How does a small helical protein grip a surface that is greasy in the middle and charged around the rim? The site on FepC, the ferric enterobactin transport ATP-binding protein of Paenibacillus sp. UNCCL117, poses that problem. Its leucines and tyrosines need covering, while the acids, arginines and backbone groups beside them need water or a polar partner.

The target sequence is: MALAQQTDILLLDEPTTYLDISYQIEILDLLTDLNRRRGTTIVMVLHDINLSARYADYIFALRKGKLIAQGSPDQVITSELIDTVFGLDCQVIKDPVSHSPFIIPKGRHYVNA

The starting design, a 64-residue minibinder with two helices, is: SSAPLSEEERRAIREGVREARELGRRYRALRDPDSPEGREIRRRIRRAIRRIRRAIERYERRNQ

Backbone model:
Amino acid sequence: MALAQQTDILLLDEPTTYLDISYQIEILDLLTDLNRRRGTTIVMVLHDINLSARYADYIFALRKGKLIAQGSPDQVITSELIDTVFGLDCQVIKDPVSHSPFIIPKGRHYVNA
Amino acid sequence: SSAPLSEEERRAIREGVREARELGRRYRALRDPDSPEGREIRRRIRRAIRRIRRAIERYERRNQ
């Protein structure tokens, strides 16, 4: 059964790819307005983990076409999943602006205190 | 409850998103993004975003 039965749906393929961050935020904010104010369901493909965590209500995480995890940002954006999907050691914090999960890659080049 | 997006509003949003993405791809391929061509592409990206905004605003007005 569909969650909203008569839900209007807008499917967008990589709506922010190739754009500078300011344009990405502007487009995502506009789409969020459409979703929040009028209830249009928006399904989109995003490759930026932190933007996905910030803007999505529900995430499907895929690796090589296989579904690895799904759920809210809090349920999906974990250090274990990021390591599994991207092979990236990271720390997950609470974004101080949006309060969603935010990944910090650990890499090899960082300052040790 | 709100009426669905009209076909015109849908098309404007989808086409604006597609256009902005394609212009972004061209922009990233430039050797000099501050060239006249780069500045023109940035202007066109802003126009594409305005088309998206206006379509959403039109939808909101007719659903007040």
């Amino acid at each position: 059964m569909a969650l909203a039965q008569q839900t209007d749906i807008l499917l967008l393929d990589e709506p922010t790819t190739y754009l500078d961050i300011s344009y990405q935020i502007e487009i995502l904010d506009l789409l969020t307005d459409l979703n929040r104010r009028r209830g249009t369901t928006i399904v989109m493909v995003l490759h930026d983990i932190n933007l996905s965590a910030r803007y999505a209500d529900y995430i499907f995480a895929l690796r090589k076409g296989k579904l690895i995890a799904q759920g809210s940002p809090d349920q999906v954006i974990t250090s274990e999943l990021i390591d599994t999907v991207f092979g990236l050691d990271c720390q997950v914090i609470k974004d101080p602006v949006s309060h969603s999960p935010f990944i910090i890659p650990k890499g090899r080049h960082y300052v040790n205190a | 409850s709100s009426a669905p997006l009209s076909e015109e509003e849908r098309r404007a949003i989808r086409e604006g998103v597609r256009e902005a993405r394609e212009l972004g791809r061209r922009y990233r391929a430039l050797r000099d993004p501050d060239s006249p061509e780069g500045r023109e592409i940035r202007r066109r990206i802003r126009r594409a975003i305005r088309r998206i905004r206006r379509a959403i605003e039109r939808y909101e007005r007719r659903n007040q």

All structures and binding effects here are computed, not measured, and may be mistaken. Each variant is compared with its parent, the best design so far. Mutations are always in the binder.

## R53F and E60N

Binder Arg53 pairs with target Glu26 and rests on Leu30, while binder Glu60 pairs with target Arg37 and hydrogen-bonds to the Arg38 backbone. What do R53F and E60N do? Predicted affinity falls sharply, and no reliable pose emerges. Neither new residue can form a salt bridge, so lost charge pairing is a likely cause.

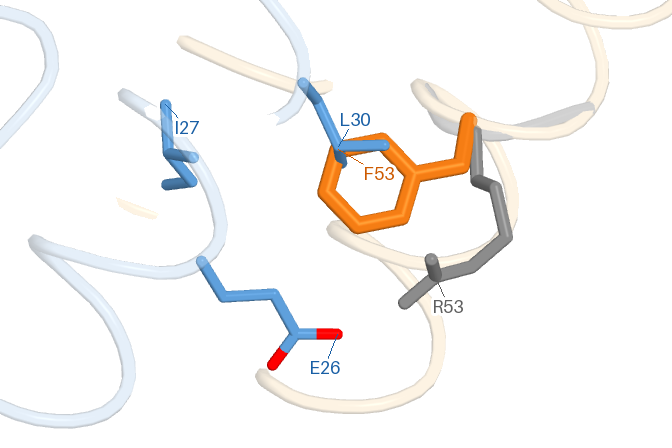
R53F, overlaid on the parent's pose near Glu26, Ile27 and Leu30, with the old side chain gray, the new one orange and target residues blue. Dashes in these pictures mark polar contacts in a single prediction; a bond that most other predictions lack is treated as absent in the text.

## R28A and I49M

What follows from R28A and I49M, when Arg28 holds the target's Tyr18 by packing and a backbone hydrogen bond, and Ile49 sits against its Tyr23, Glu26 and Ile27? The pair is predicted to weaken binding greatly, leaving the placement uncertain. Alanine lacks arginine's reach and methionine is floppier than isoleucine, so either could be responsible.

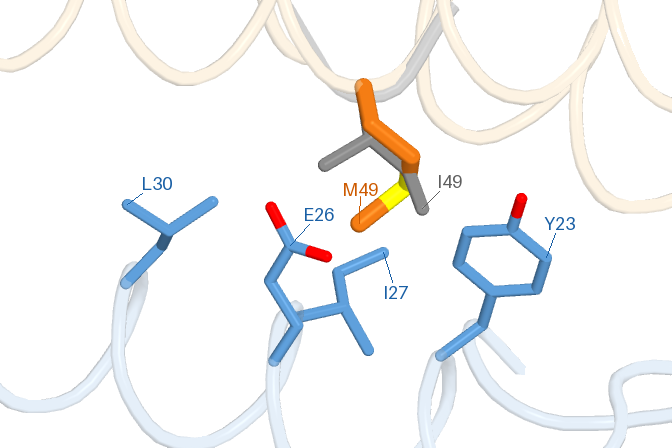
I49M beside target Tyr23, Glu26, Ile27 and Leu30.

## V17T and A20Y

On the first helix, Val17 touches target Pro15 and Ala20 touches target Leu19. How do V17T and A20Y fare? Predicted affinity drops steeply, with no dependable model of the complex. Threonine brings a hydroxyl to a nonpolar contact, and tyrosine may be too large for alanine's space.

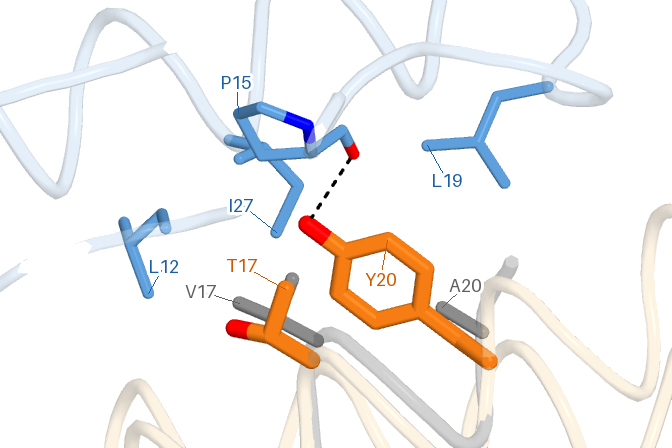
A20Y and V17T among target Leu12, Pro15, Leu19 and Ile27.

## R14M and I49M

Arg14 lies against target Leu10. What if R14M accompanies I49M, at the contact with target Tyr23, Glu26 and Ile27? Again the predicted loss is large. Yet Met49 keeps all three neighbors and Met14 adds target Leu12, so the contacts offer little explanation. Two poor variants now share I49M, which casts suspicion on it without isolating it.

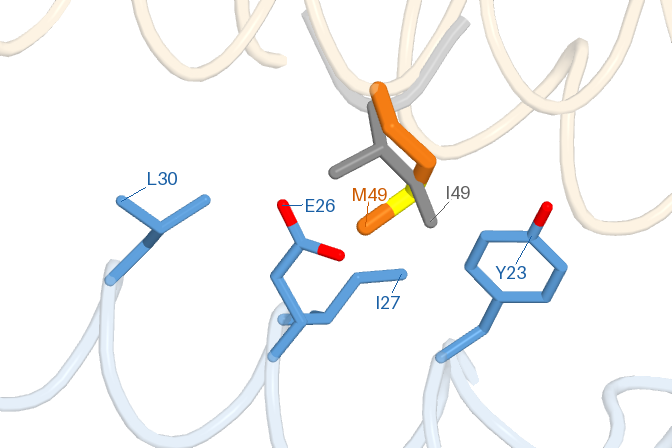
I49M with target Tyr23, Glu26, Ile27 and Leu30.

## L5M and I56V

Leu5 touches target Leu34 and makes a backbone hydrogen bond to Asp8, while Ile56 covers target Leu30 and Leu34. Where do L5M and I56V take us? Predicted affinity falls. Met5 keeps its partners and adds target Thr40, but the shorter Val56 loses Leu30. Several contacts with target Arg38 also vanish, and binder Glu60 nears the like-charged target Asp33, suggesting a less favorable seating.

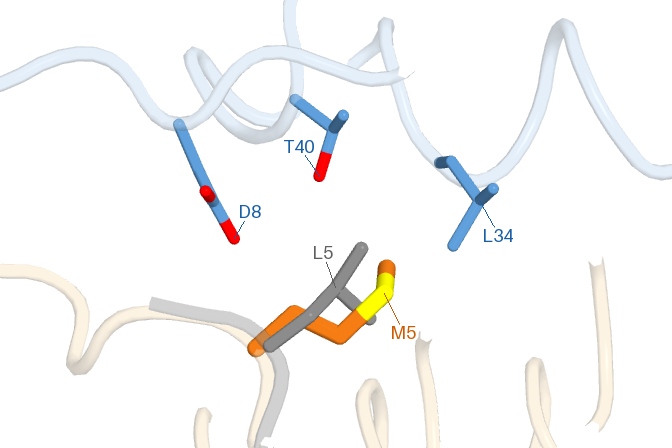
L5M near target Asp8, Leu34 and Thr40.

## L5I and I49T

What about L5I, at the contact with target Asp8 and Leu34, together with I49T, facing target Tyr23, Glu26 and Ile27? These mutations are predicted to weaken binding severely, and the pose becomes unreliable. Threonine keeps isoleucine's branching but is smaller and polar, plausibly a poor cover for this largely nonpolar patch.

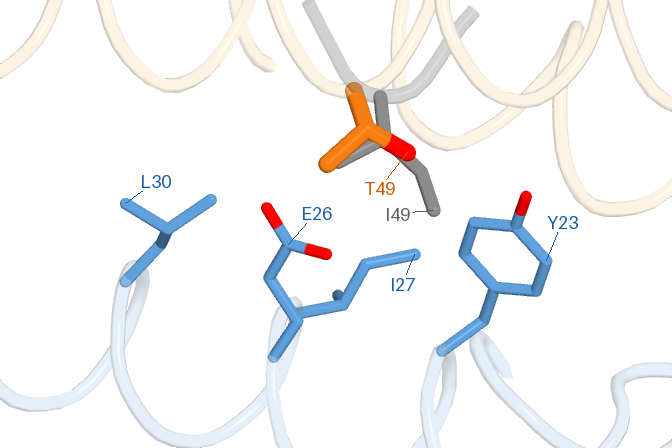
I49T facing target Tyr23, Glu26, Ile27 and Leu30.

## P33R and Y59H

Loop residue Pro33 has no lasting contact with the target, whereas Tyr59 leans on target Leu34 and Arg38. What comes of P33R and Y59H? Predicted affinity rises, and this variant becomes the parent. Arg33 also makes no lasting contact, and His59 retains only Arg38. The contacts do not explain the gain, and neither mutation can take the credit alone.

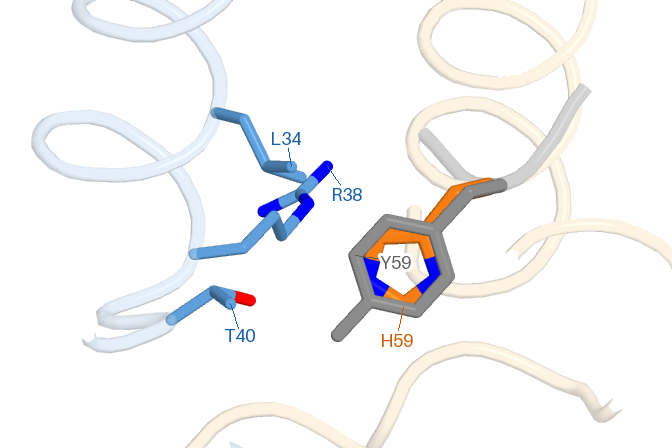
Y59H beside target Leu34, Arg38 and Thr40.

## R53Y and I56V

Arg53, the partner of target Glu26, shares target Leu30 with Ile56, which also touches Leu34. How does the new parent respond to R53Y and I56V? With a large fall in predicted affinity and no trustworthy pose. Tyrosine cannot supply the positive charge and valine offers less surface, so both may loosen the second helix.

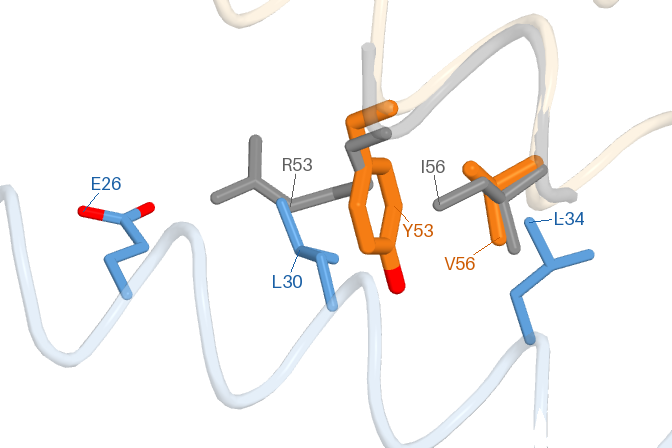
R53Y and I56V, overlaid on the parent's pose near target Glu26, Leu30 and Leu34.

## R21Q and R53Y

Arg21 forms a salt bridge with target Asp13 and lies against Tyr18. What happens when R21Q joins R53Y, at the bridge to target Glu26? Predicted affinity plunges, and the binder finds no convincing position. Each helix loses a charged partner for a target acid, which probably costs more than neutral hydrogen bonding can repay.

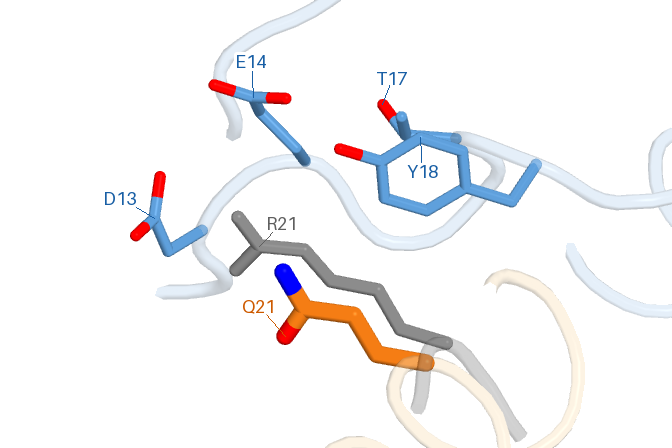
R21Q, overlaid on the parent's pose near target Asp13, Glu14, Thr17 and Tyr18.

## L5I and I13V

Ile13 rests on target Leu10, and Leu5 meets target Asp8 and Leu34. What is the effect of L5I with I13V? Predicted affinity is essentially unchanged, and the parent stays. Val13 still reaches Leu10, while Ile5 keeps Leu34, gives up the Asp8 hydrogen bond and touches target Arg38. A new salt bridge from binder Glu9 to Arg38 may compensate. This tolerance of L5I points toward I49T in the earlier pairing.

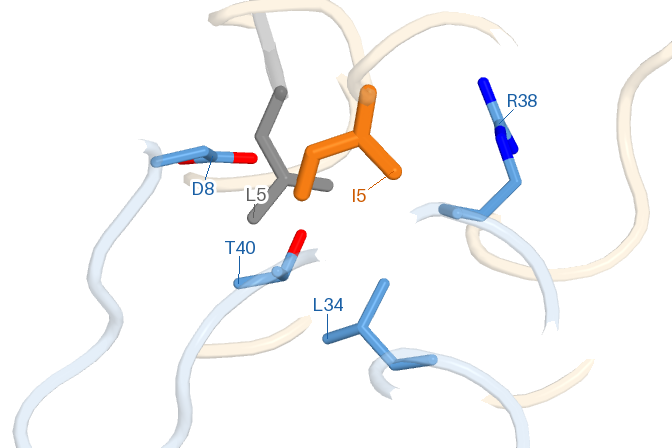
L5I among target Asp8, Leu34, Arg38 and Thr40.

## R42H and R53L

Arg42 only grazes target Tyr23, while Arg53 engages target Glu26 and Leu30. What do R42H and R53L bring? They are predicted to weaken binding markedly, with no well-defined pose. Leucine might suit Leu30 but offers Glu26 nothing. Every replacement of Arg53 has accompanied a large loss, suggesting that its charge matters, although none was made alone.

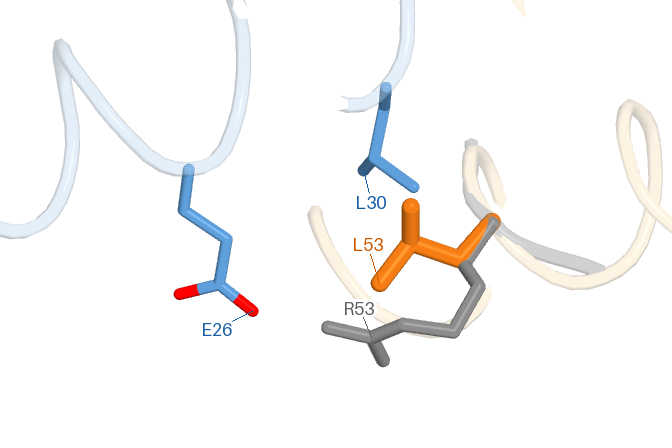
R53L, overlaid on the parent's pose near target Glu26 and Leu30.

## R10V and E60D

Arg10 pairs with target Asp8 and hydrogen-bonds to the Ile9 backbone, while Glu60 pairs with target Arg37 and touches Arg38. Which way do R10V and E60D move things? Predicted affinity falls a long way. Asp60 bridges to both target arginines, but Val10 loses both polar links and merely brushes target Leu10, making it the likelier cause.

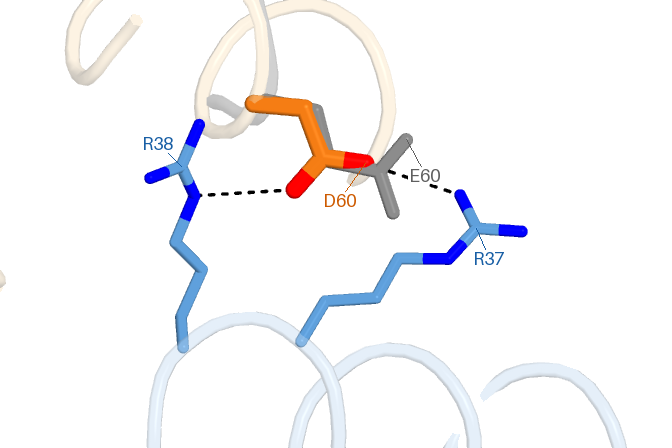
E60D with target Arg37 and Arg38.

## R10H and R14E

Suppose we make R10H, where arginine holds target Asp8 and Ile9, and R14E, where arginine lies on target Leu10. What then? The variant is predicted to weaken binding. His10 keeps the Ile9 hydrogen bond and, like Glu14, touches Leu10, but the Asp8 salt bridge is gone. The retained bond may be why this loss is milder than with valine, though the accompanying mutations differ.

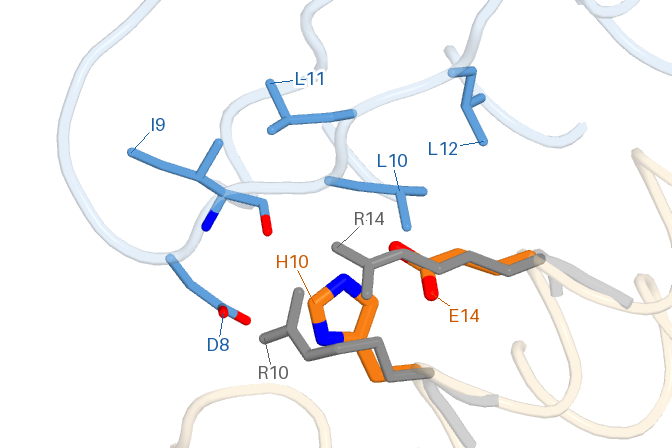
R10H and R14E along target Asp8, Ile9, Leu10, Leu11 and Leu12.

## I52R and E60K

Ile52 just reaches target Leu30, and Glu60 pairs with target Arg37. How are I52R and E60K received? A steep decline in predicted affinity follows, and the pose is in doubt. Lys60 would probably repel the target's Arg37 and Arg38, while Arg52 puts a charge beside a leucine.

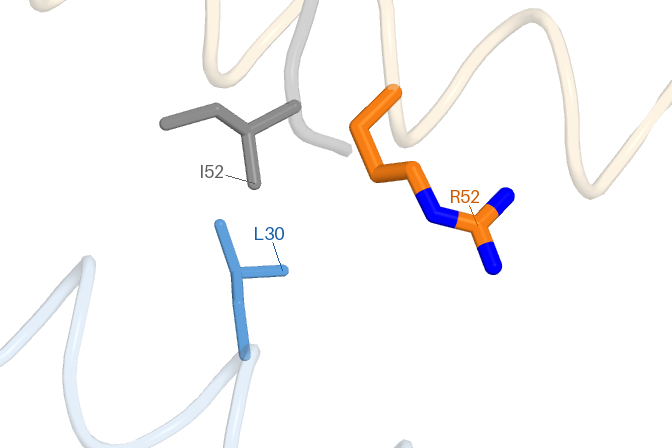
I52R, overlaid on the parent's pose near target Leu30.

## R28Q and E60D

In this parent, Arg28 simply rests against target Tyr18, and Glu60 pairs with target Arg37 while touching Arg38. What should we expect of R28Q with E60D? The combination is predicted to strengthen binding and becomes the parent. Gln28 keeps the packing and adds a hydrogen bond to the Tyr18 backbone. Asp60 moves the salt bridge to Arg38 and hydrogen-bonds to that residue's backbone. Either may help, and the result adds to the case against R10V earlier.

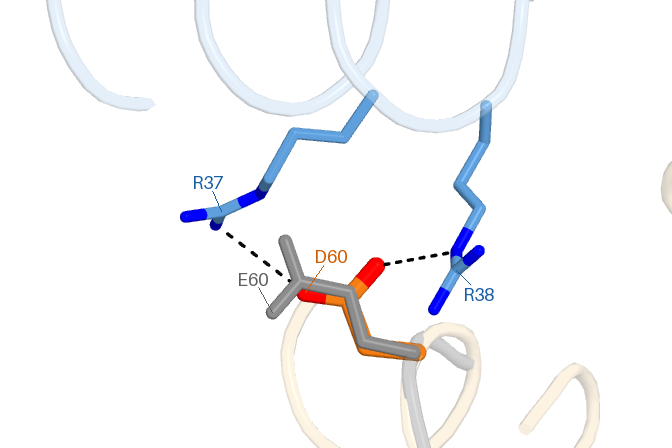
E60D next to target Arg37 and Arg38.

## S2P and R21K

Ser2 touches target Arg38. Arg21 holds target Asp13 by a salt bridge and a backbone hydrogen bond, and lies against Thr17 and Tyr18. What do S2P and R21K change? Predicted affinity falls. Pro2 still touches Arg38, but Lys21 loses the salt bridge and Thr17, and binder Ile13 leaves target Leu10. Arginine's broad, forked tip may therefore matter as well as its charge.

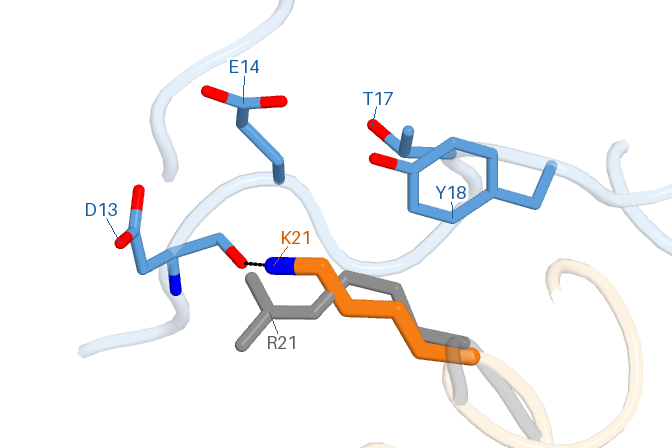
R21K near target Asp13, Glu14, Thr17 and Tyr18.

## L5N and D60F

Leu5 meets target Asp8 and Leu34, and Asp60 holds target Arg38. What is the result of L5N and D60F? The pair is predicted to weaken binding heavily. Asn5 makes no stable contact, and binder Ser2 and Pro4 lose theirs too. Phe60 lies against target Arg37 and Arg38 without a salt bridge or hydrogen bond. Both ends of the binder appear to lose grip.

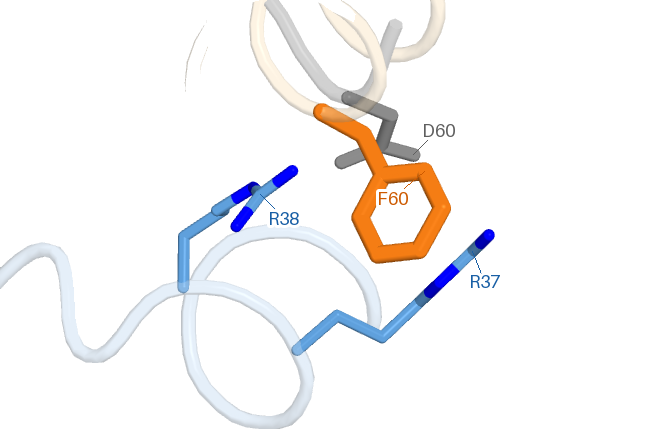
D60F against target Arg37 and Arg38.

## L5P and I45N

Ile45 covers target Leu19 and Tyr23. How does I45N fare with L5P, at the contact with target Asp8 and Leu34? Predicted affinity sinks far below the parent's, and no pose is secure. Proline restricts the backbone and lacks its hydrogen-bond donor, while asparagine is a polar substitute on a greasy patch. Either could account for the loss.

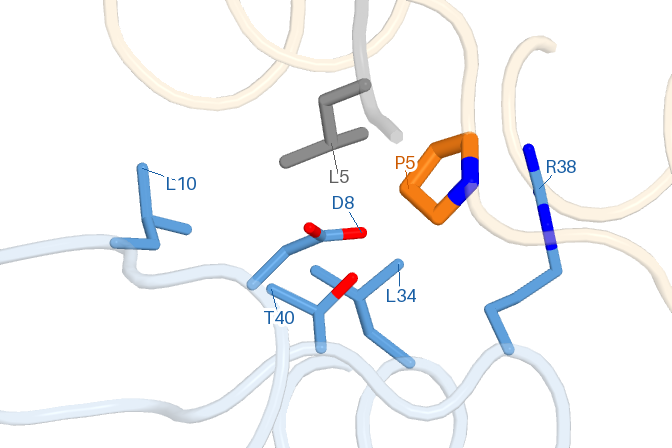
L5P among target Asp8, Leu10, Leu34, Arg38 and Thr40.

## I13V and R25H

Ile13 touches target Leu10, and Arg25 lies on target Tyr18. What do we get from I13V and R25H? The predicted fall in affinity is large. Both new residues keep those partners, so the contacts do not explain it. Because I13V was tolerated alongside L5I in an earlier parent, R25H is the likelier suspect.

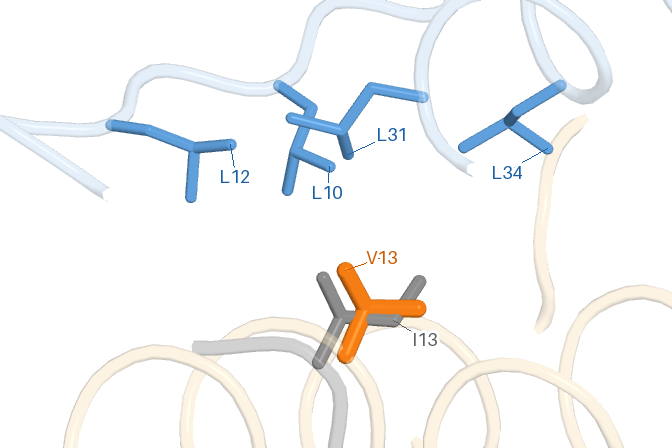
I13V near target Leu10, Leu12, Leu31 and Leu34.

## What this target wants

The best design overall carries P33R, Y59H, R28Q and E60D. It has higher predicted affinity than the start and a confidently modelled interface.

Its sequence is: SSAPLSEEERRAIREGVREARELGRRYQALRDRDSPEGREIRRRIRRAIRRIRRAIERHDRRNQ

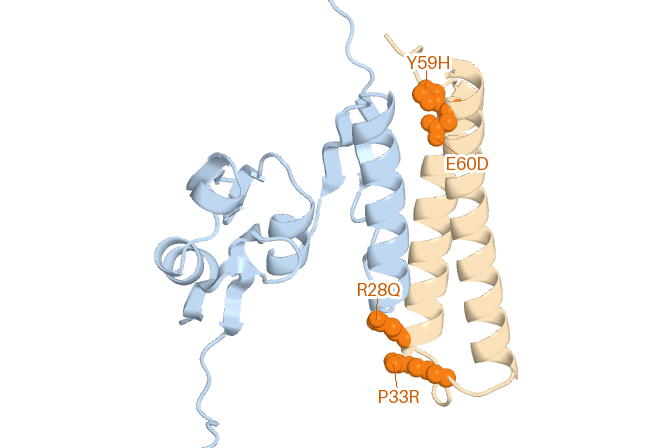
The final complex, with the target pale blue, the binder pale orange and side chains that differ from the start as orange spheres.

Since mutations came in pairs, preferences at single positions remain inferences. The predictions favor a nonpolar center, with binder Ile13 on target Leu10, Val17 on Pro15, a small Ala20 on Leu19, Ile45 and Ile49 around Tyr23, and Ile56 across Leu30 and Leu34. Binder position 5 suits leucine or isoleucine against target Leu34.

Around that center, they favor arginines at binder positions 10, 21 and 53, facing target Asp8, Asp13 and Glu26, and an acid at position 60 beside target Arg37 and Arg38. Binder Arg25 and Gln28 hold target Tyr18, and His59 rests on target Arg38.

The predictions argue against polar residues in the greasy center, bulk at position 20, methionine at 49, removing the acid at 60, and replacing the three bridging arginines, even with lysine at 21.